# Designing a minibinder for a LamG-like protein

The target is a LamG-like jellyroll fold domain-containing protein from Streptomyces.

Target sequence: MDTAGSYTVSARVRLTDDAPAGPMTAISQGGEHGDAYKVRFDPETSSWDLVLAHADEPGAPETVLSRIEQPDGGFGVGHRVTVVHDASANEVSFYLDGVKYAEGGTAAFDAPWKSTGGLQLGRARTAEGWGEQLKGVVDSVYAYEGVLSETEIRQLP

Starting binder sequence: MKTAVVVLDFDDREIVVEVDDEPVFVVSPESLTDKGFKGDLRAVFKDDHVILYVDDEKVYEFEY

The two are predicted to dock like this:
Amino acid sequence: MDTAGSYTVSARVRLTDDAPAGPMTAISQGGEHGDAYKVRFDPETSSWDLVLAHADEPGAPETVLSRIEQPDGGFGVGHRVTVVHDASANEVSFYLDGVKYAEGGTAAFDAPWKSTGGLQLGRARTAEGWGEQLKGVVDSVYAYEGVLSETEIRQLP
Amino acid sequence: MKTAVVVLDFDDREIVVEVDDEPVFVVSPESLTDKGFKGDLRAVFKDDHVILYVDDEKVYEFEY
Repeated sequence: MDTAGSYTVSARVRLTDDAPAGPMTAISQGGEHGDAYKVRFDPETSSWDLVLAHADEPGAPETVLSRIEQPDGGFGVGHRVTVVHDASANEVSFYLDGVKYAEGGTAAFDAPWKSTGGLQLGRARTAEGWGEQLKGVVDSVYAYEGVLSETEIRQLP
Repeated sequence: MKTAVVVLDFDDREIVVEVDDEPVFVVSPESLTDKGFKGDLRAVFKDDHVILYVDDEKVYEFEY
């Protein structure tokens, strides 16, 4: 899927590590140095983050959209994470369980790039190589060329 | 520590399981196209193994 164009990627994720040492990435699509997008759980802030590097370069600037959620570790509750990039609008949006924040749920993003990798479940590209290994379950994966509407996103299972 | 990933390769239309950056399993479901994916897929990442289900069937399990 071309990450330089419009896309929608959605997945359910459930964490099985209730004391992770660092971030765990559910979905990503990366290159040689970073990720065109990734969705990770950050235990330091207890948040799900959408992170987009502005270029496939070490130290490139990043756009970050965050949702603060409690980790459910071994309790079995999962979340649907959804990323929408609207290339014609130069915007990216992050939905958790079909909902985005009215403020901070969409950000301007005019630096998309075409990743060299596929859609990855369970890791991200970091400055030190592949990392952010997931301890959890990813399922109900949907990947679309184009922009799904909010109504369509709310109807994803 | 070893790492595992499940990769949806849209260009080659393959789902690949990699362990320590080596492909260890490949499947090509019809629901994976160069334009996207809409299929029944589950990837389980545990401390020491990865499990892949396609269409509710366990197609791969590896202890790492």

Every structure and every effect on binding here is a computational prediction, not a measurement.

## The binder's first and fourth strands and nearby loops

Would the Phe10→Ile, Tyr64→Lys variant hurt the binder's grip on the target? Yes, predicted binding is far weaker, so the starting sequence remains the working design. The binder's Phe10 reaches from a loop to target Met1, Leu119 and Ala143, whereas the smaller isoleucine keeps only Ala143. Binder position 64 has no lasting contact in either form, which makes the lost ring at position 10 the likelier cause.

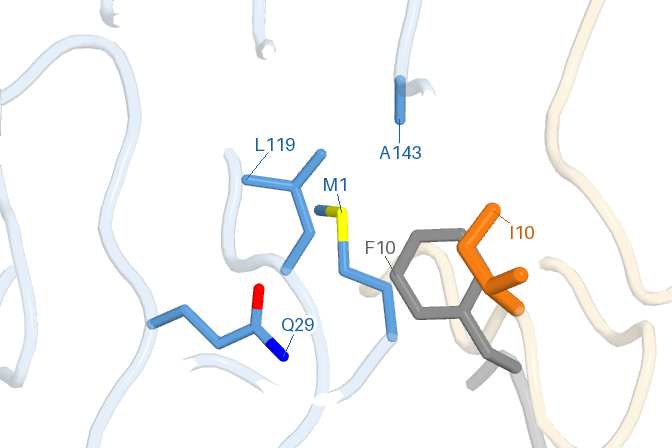
Phe10→Ile, with the old side chain in gray, the new one in orange, and target Met1, Gln29, Leu119 and Ala143 in blue. Each close-up shows one of several predicted models, with close polar atoms joined by dashes; some don't hold up in repeat predictions, and the text doesn't count them.

Is the Asp21→Leu, Lys38→Phe variant a stronger or weaker binder than the working design? Neither: it is predicted to be about on par, and is not kept. Binder loop position 21 trades a salt bridge with target Arg123 for nonpolar contact with Trp130. On the binder's fourth strand, position 38 shifts from target Tyr142 to Tyr144. The gains and losses may cancel.

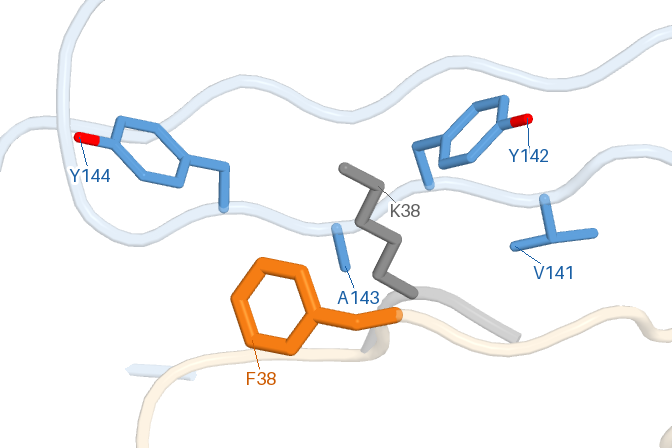
Lys38→Phe beside target Val141, Tyr142, Ala143 and Tyr144.

Is Val5→Tyr with Phe37→Met an upgrade? Yes, a predicted upgrade, and both substitutions enter the working design. On the binder's first strand, valine touches target Gln120 and Arg123, while tyrosine spreads across Gly122, Arg123 and Gln133. Binder Met37 preserves the contact with target Val141 and the backbone hydrogen bond to Ala143, and nearby binder Gly39 gains a backbone bond to target Val141. Either substitution could account for the improvement.

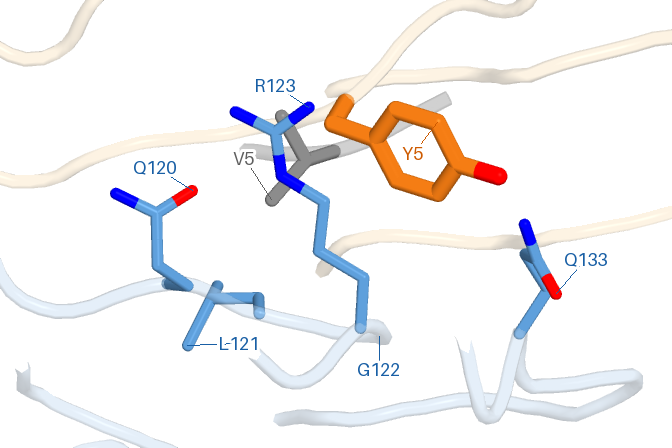
Val5→Tyr with target Gln120, Gly122, Arg123 and Gln133.

Could Phe10→Asp with Met37→Gln weaken the interaction? Yes, the modelled interaction is much weaker, and the pair is dropped. Binder Asp10 gives up the ring's close fit against target Met1, Leu119 and Ala143. Binder Gln37 only grazes target Val141 and loses the backbone bond to Ala143. Both substitutions bring polar groups to a largely nonpolar surface, which probably offers little in return for the water they must shed.

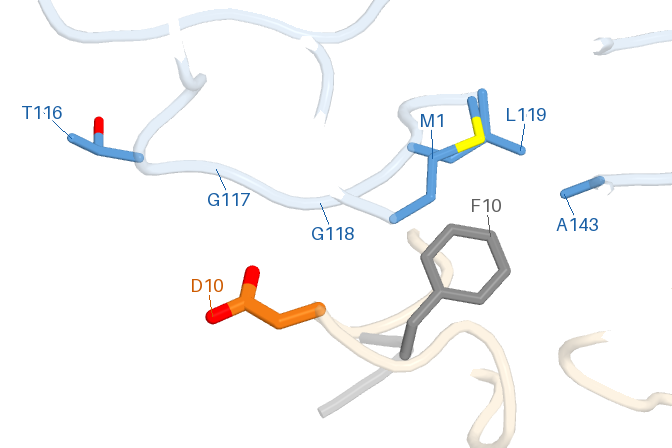
Phe10→Asp with target Met1, Gly118, Leu119 and Ala143.

## The binder's fifth strand and the patch around target Arg123

Would Ala43→Ser with Asp47→Glu loosen the binder's hold? Yes, it is expected to weaken binding greatly, so neither is kept. Position 43, on the binder's fifth strand, retains its backbone bond to target Val138. Binder loop residue 47 still touches target Lys135 but loses its salt bridge to it. These modest changes do not explain so large a drop, though a hydroxyl may be poorly suited to the nonpolar surroundings of position 43.

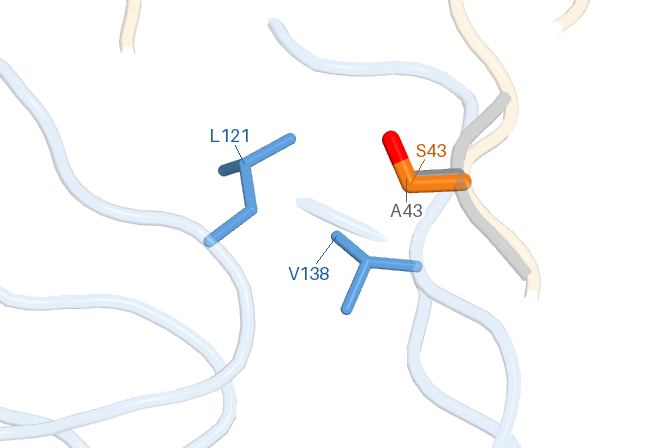
Ala43→Ser next to target Leu121 and Val138.

Does the Glu18→Trp, Lys38→Phe variant bind more strongly or more weakly than the working design? More weakly, by prediction, and it is set aside. On the binder's second strand, Glu18 forms a salt bridge with target Arg123, while tryptophan finds no stable partner. Binder Asp21 also loses its links to target Arg123 and Trp130, and binder Phe38 again meets target Tyr144. The disrupted polar network is a plausible cause, but the two substitutions cannot be separated.

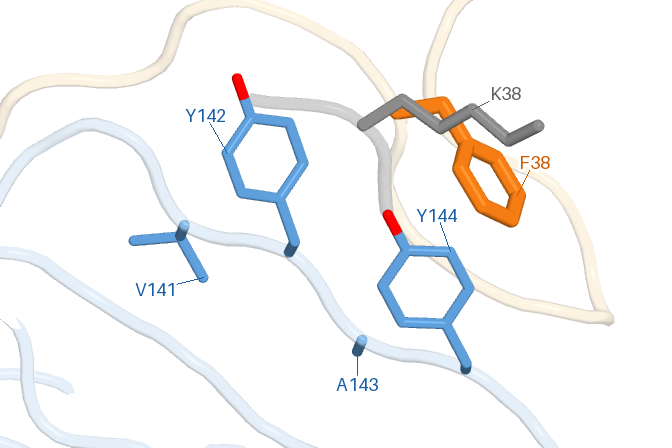
Lys38→Phe along the target stretch from Val141 to Tyr144.

Is Tyr5→Gly an upgrade? Yes, computed binding improves, and glycine joins the working design. It gives up the tyrosine's packing against target Gly122, Arg123 and Gln133, and the binder loses salt bridges from Asp21 and Asp47. In exchange, binder Thr3 hydrogen-bonds to target Arg123 and touches Trp130, while the backbone of binder Ala4 regains a bond to target Gln133. Removing the ring may let the start of the chain settle closer to the target. A side chain can make contacts and still stand in the way of better ones.

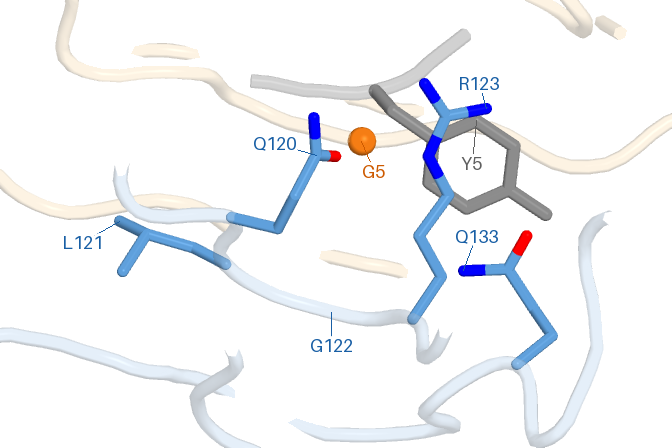
Tyr5→Gly with target Gln120, Leu121, Gly122, Arg123 and Gln133.

Could Thr3→Ile with Tyr64→Phe weaken the interaction? Unlikely; predicted binding stays similar, and the working design is unchanged. Binder Ile3 replaces threonine's hydrogen bond to target Arg123 with one from its backbone, and extends its packing from target Trp130 to Arg123, Gly131 and Gln133 as well. At the binder's other end, Phe64 largely loses the tyrosine's contact with target Gln133, perhaps offsetting a gain.

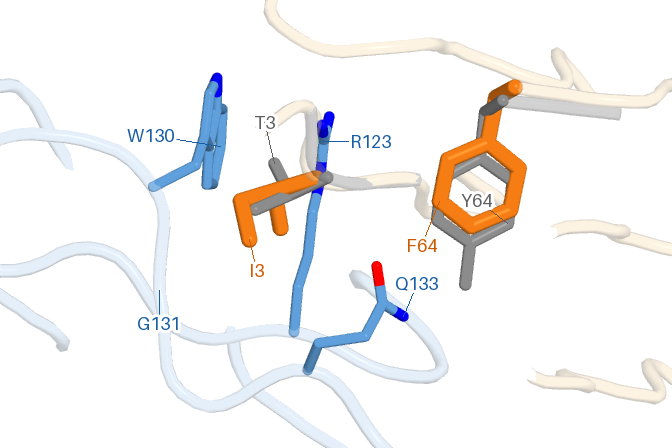
Thr3→Ile and Tyr64→Phe with target Arg123, Trp130, Gly131 and Gln133.

## The target's edge from Gly136 to Val141

Would the Ala43→Trp, Phe45→Thr variant hurt the binder's grip? Yes, severely in the prediction, and it is discarded. The ring of binder Phe45 lies against target Leu121, Gly122 and Leu134. Threonine exchanges that packing for extra hydrogen bonds, while binder Trp43 reaches target Leu121. Both positions keep their backbone pairing, which suggests that the lost ring, crowding by tryptophan, or both outweigh the new bonds.

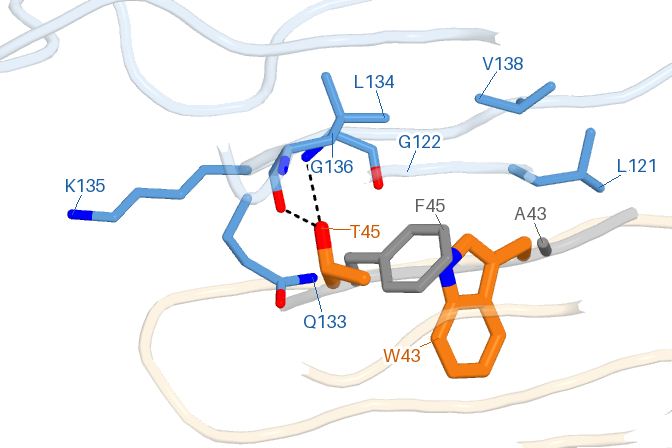
Phe45→Thr and Ala43→Trp among target Leu121, Gly122, Leu134, Gly136 and Val138.

Is the Gly39→Leu, Ala43→Tyr variant stronger or weaker than the working design? Far weaker, as modelled, so it is not carried forward. Binder Leu39 makes a backbone bond to target Val141, which the loop glycine only brushes in the working design, and binder Tyr43 adds contact with target Leu121. However, binder Arg42 and Tyr64 lose their packing against target Val137 and Gln133, respectively. The contacts leave the size of the drop unexplained; position 43 may lack room for a ring, or the loop may need glycine's flexibility.

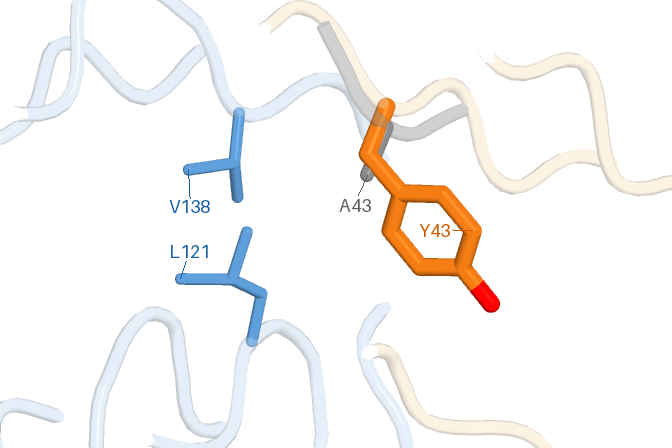
Ala43→Tyr beside target Leu121 and Val138.

Is Asp40→Thr with Arg42→Lys an upgrade? No, more of a predicted sidegrade, and the working design stands. Binder loop position 40 has no consistent target contact before or after. Binder Lys42 rests against target Val137 and Asp139 as arginine does, so either long, positively charged side chain seems to serve beside this acidic residue.

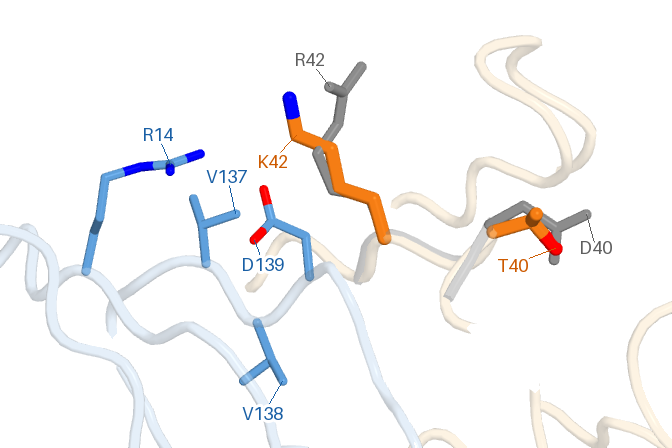
Arg42→Lys and Asp40→Thr with target Arg14, Val137, Val138 and Asp139.

## The flanks at target Arg123 and Tyr142

Could Thr3→Ile with Glu18→Arg weaken the interaction? Unlikely; it is predicted to strengthen it, and both substitutions are adopted. Binder Ile3 again covers target Arg123, Trp130, Gly131 and Gln133, a broader footprint than threonine's. Binder Arg18 loses the salt bridge to target Arg123 and scarcely reaches it. Elsewhere, binder Ala43 gains contact with target Leu121, and binder Tyr64 hydrogen-bonds to target Gln133. Since Ile3 brings no net gain alongside Phe64, the benefit may depend on keeping Tyr64 or on adding Arg18.

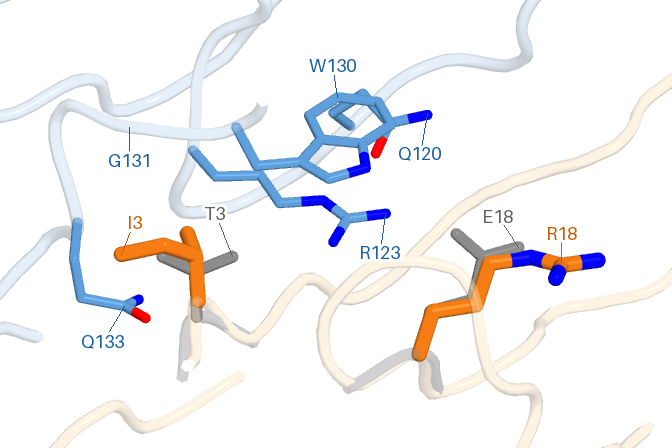
Thr3→Ile and Glu18→Arg with target Gln120, Arg123, Trp130 and Gln133.

Would Lys35→Tyr hurt the binder's grip? Yes, computed binding weakens, so lysine stays. In its binder loop, Lys35 only skims target Met1 and Ala143 through Glu145. Tyrosine gains a backbone bond to target Ala143, but binder Met37 loses its packing against target Val141, and binder Gly39 its bond to the same residue. Binder Ala43 also parts from target Leu121. The new attachment appears to pull neighbouring segments out of position.

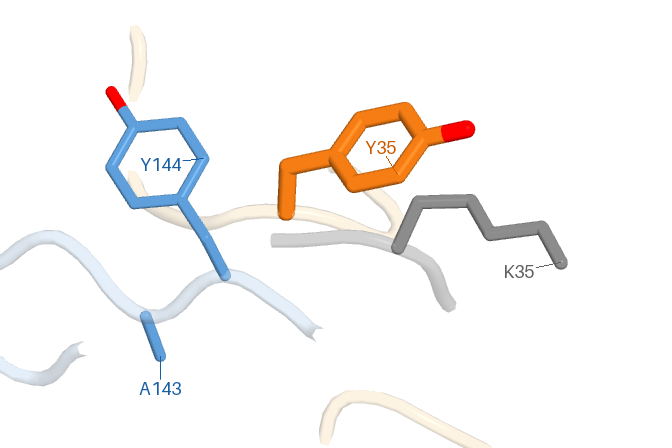
Lys35→Tyr near target Ala143 and Tyr144, with the old binder laid onto the new pose.

Is the Pro23→Leu, Lys38→Phe variant a stronger or weaker binder? Weaker than the working design, the prediction says, and it is left behind. Position 23, on the binder's third strand, makes no steady contact either way. Binder Phe38 loses most of the lysine's contact with target Tyr142, and binder Met37 and Ala43 no longer press against target Val141 and Leu121, respectively. Phenylalanine may fit poorly, though removing the proline could also alter the binder's fold.

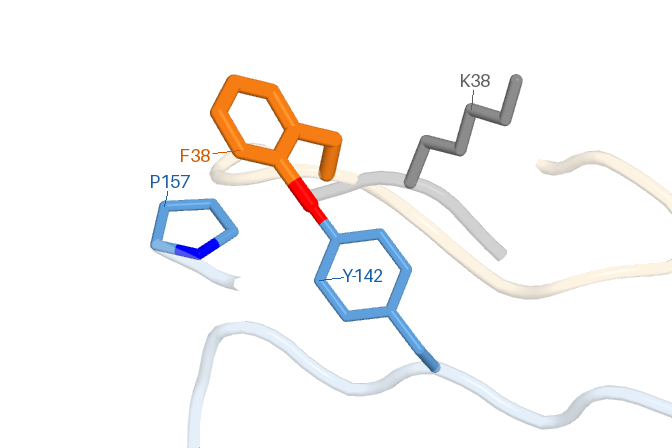
Lys38→Phe near target Tyr142 and Pro157, with the old binder superimposed on the new pose.

## The paired strands around target Leu121

Is Leu8→Met with Phe45→His an upgrade? No, it is a steep predicted downgrade and is rejected. In the working design, binder Leu8 and Phe45 both meet target Leu121, while their backbones pair with target Leu119 and Gly136, respectively. The variant cannot be placed reliably on the target, so its contacts are unknown. A more flexible methionine and a more polar histidine may together undermine this hydrophobic cluster.

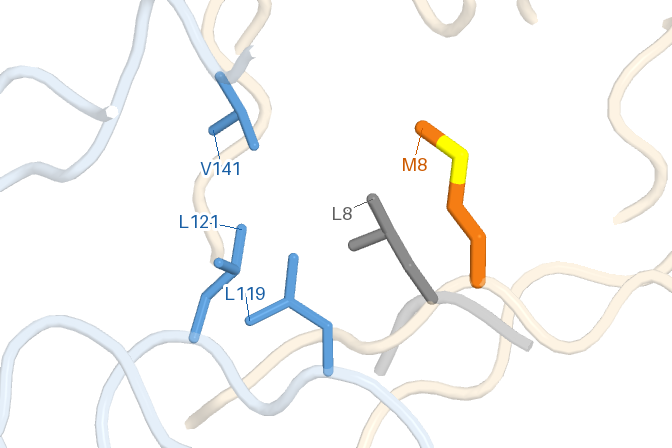
Leu8→Met with target Leu119, Leu121 and Val141, the variant laid onto the earlier design's pose.

Could Ala4→Gly with Arg42→Asn weaken the interaction? Yes, it is expected to weaken it sharply, and neither substitution is retained. Binder Gly4 keeps the backbone bond to target Gln133. The shorter Asn42 of the binder hydrogen-bonds to target Asp139 but no longer reaches Val137. Binder Val7 and Phe10 also lose contact with target Gln120 and Met1, respectively. Shorter reach at position 42 and a floppier first strand are both possible causes.

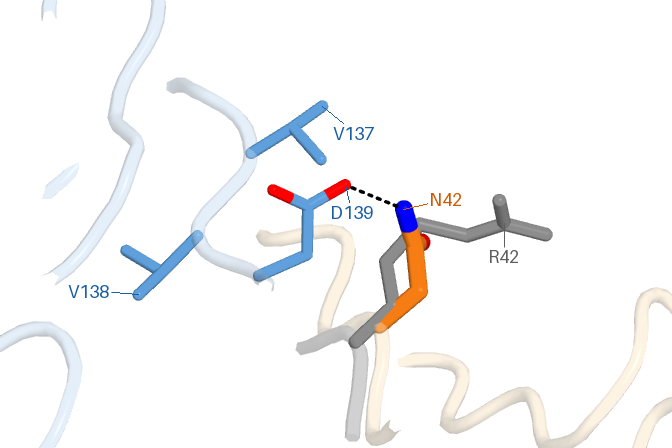
Arg42→Asn beside target Val137, Val138 and Asp139.

## The whole interface

The best design carries Thr3→Ile, Val5→Gly, Glu18→Arg and Phe37→Met, and is predicted to bind far better than the starting one, with a confidently modelled interface.

Final binder sequence: MKIAGVVLDFDDREIVVRVDDEPVFVVSPESLTDKGMKGDLRAVFKDDHVILYVDDEKVYEFEY

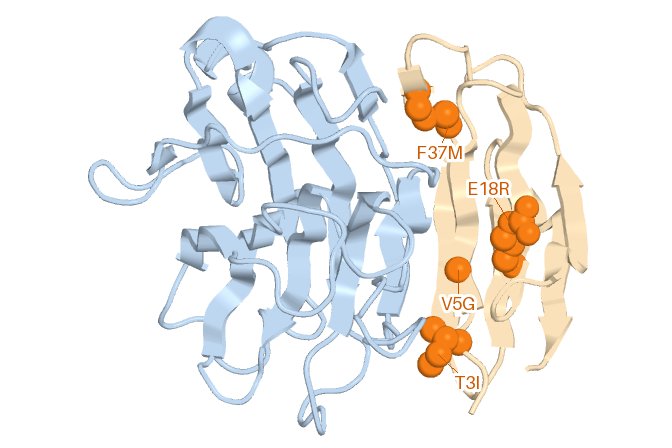
The final complex, with the target in pale blue, the binder in pale orange and the side chains that differ from the start as orange spheres.

The predictions favor a binder that pairs backbone to backbone along two target segments. Binder Val6 and Leu8 bond to target Leu121 and Leu119, while binder residues 37, 39, 41, 43 and 45 follow the target from Ala143 back to Gly136. Nonpolar side chains accompany this pairing: the binder's Leu8, Phe10, Met37 and Phe45, with a small alanine at 43. Binder position 42 appears to suit a long, positive side chain.

Near target Arg123 and Trp130, the favored binder combination is Ile3, Gly5, Arg18 and Tyr64, and the original salt bridges to target Arg123 are dispensable.

In the binder, the predictions argue against smaller or polar replacements for Phe10 and Phe45, serine or bulky rings at 43, and tyrosine at 35, and they show no benefit from phenylalanine at 38. Only Tyr5→Gly and Lys35→Tyr are tested alone, so the other preferences are inferred from pairs. Those two share a lesson: what a substitution does to its neighbours' contacts can matter more than the contacts it makes itself.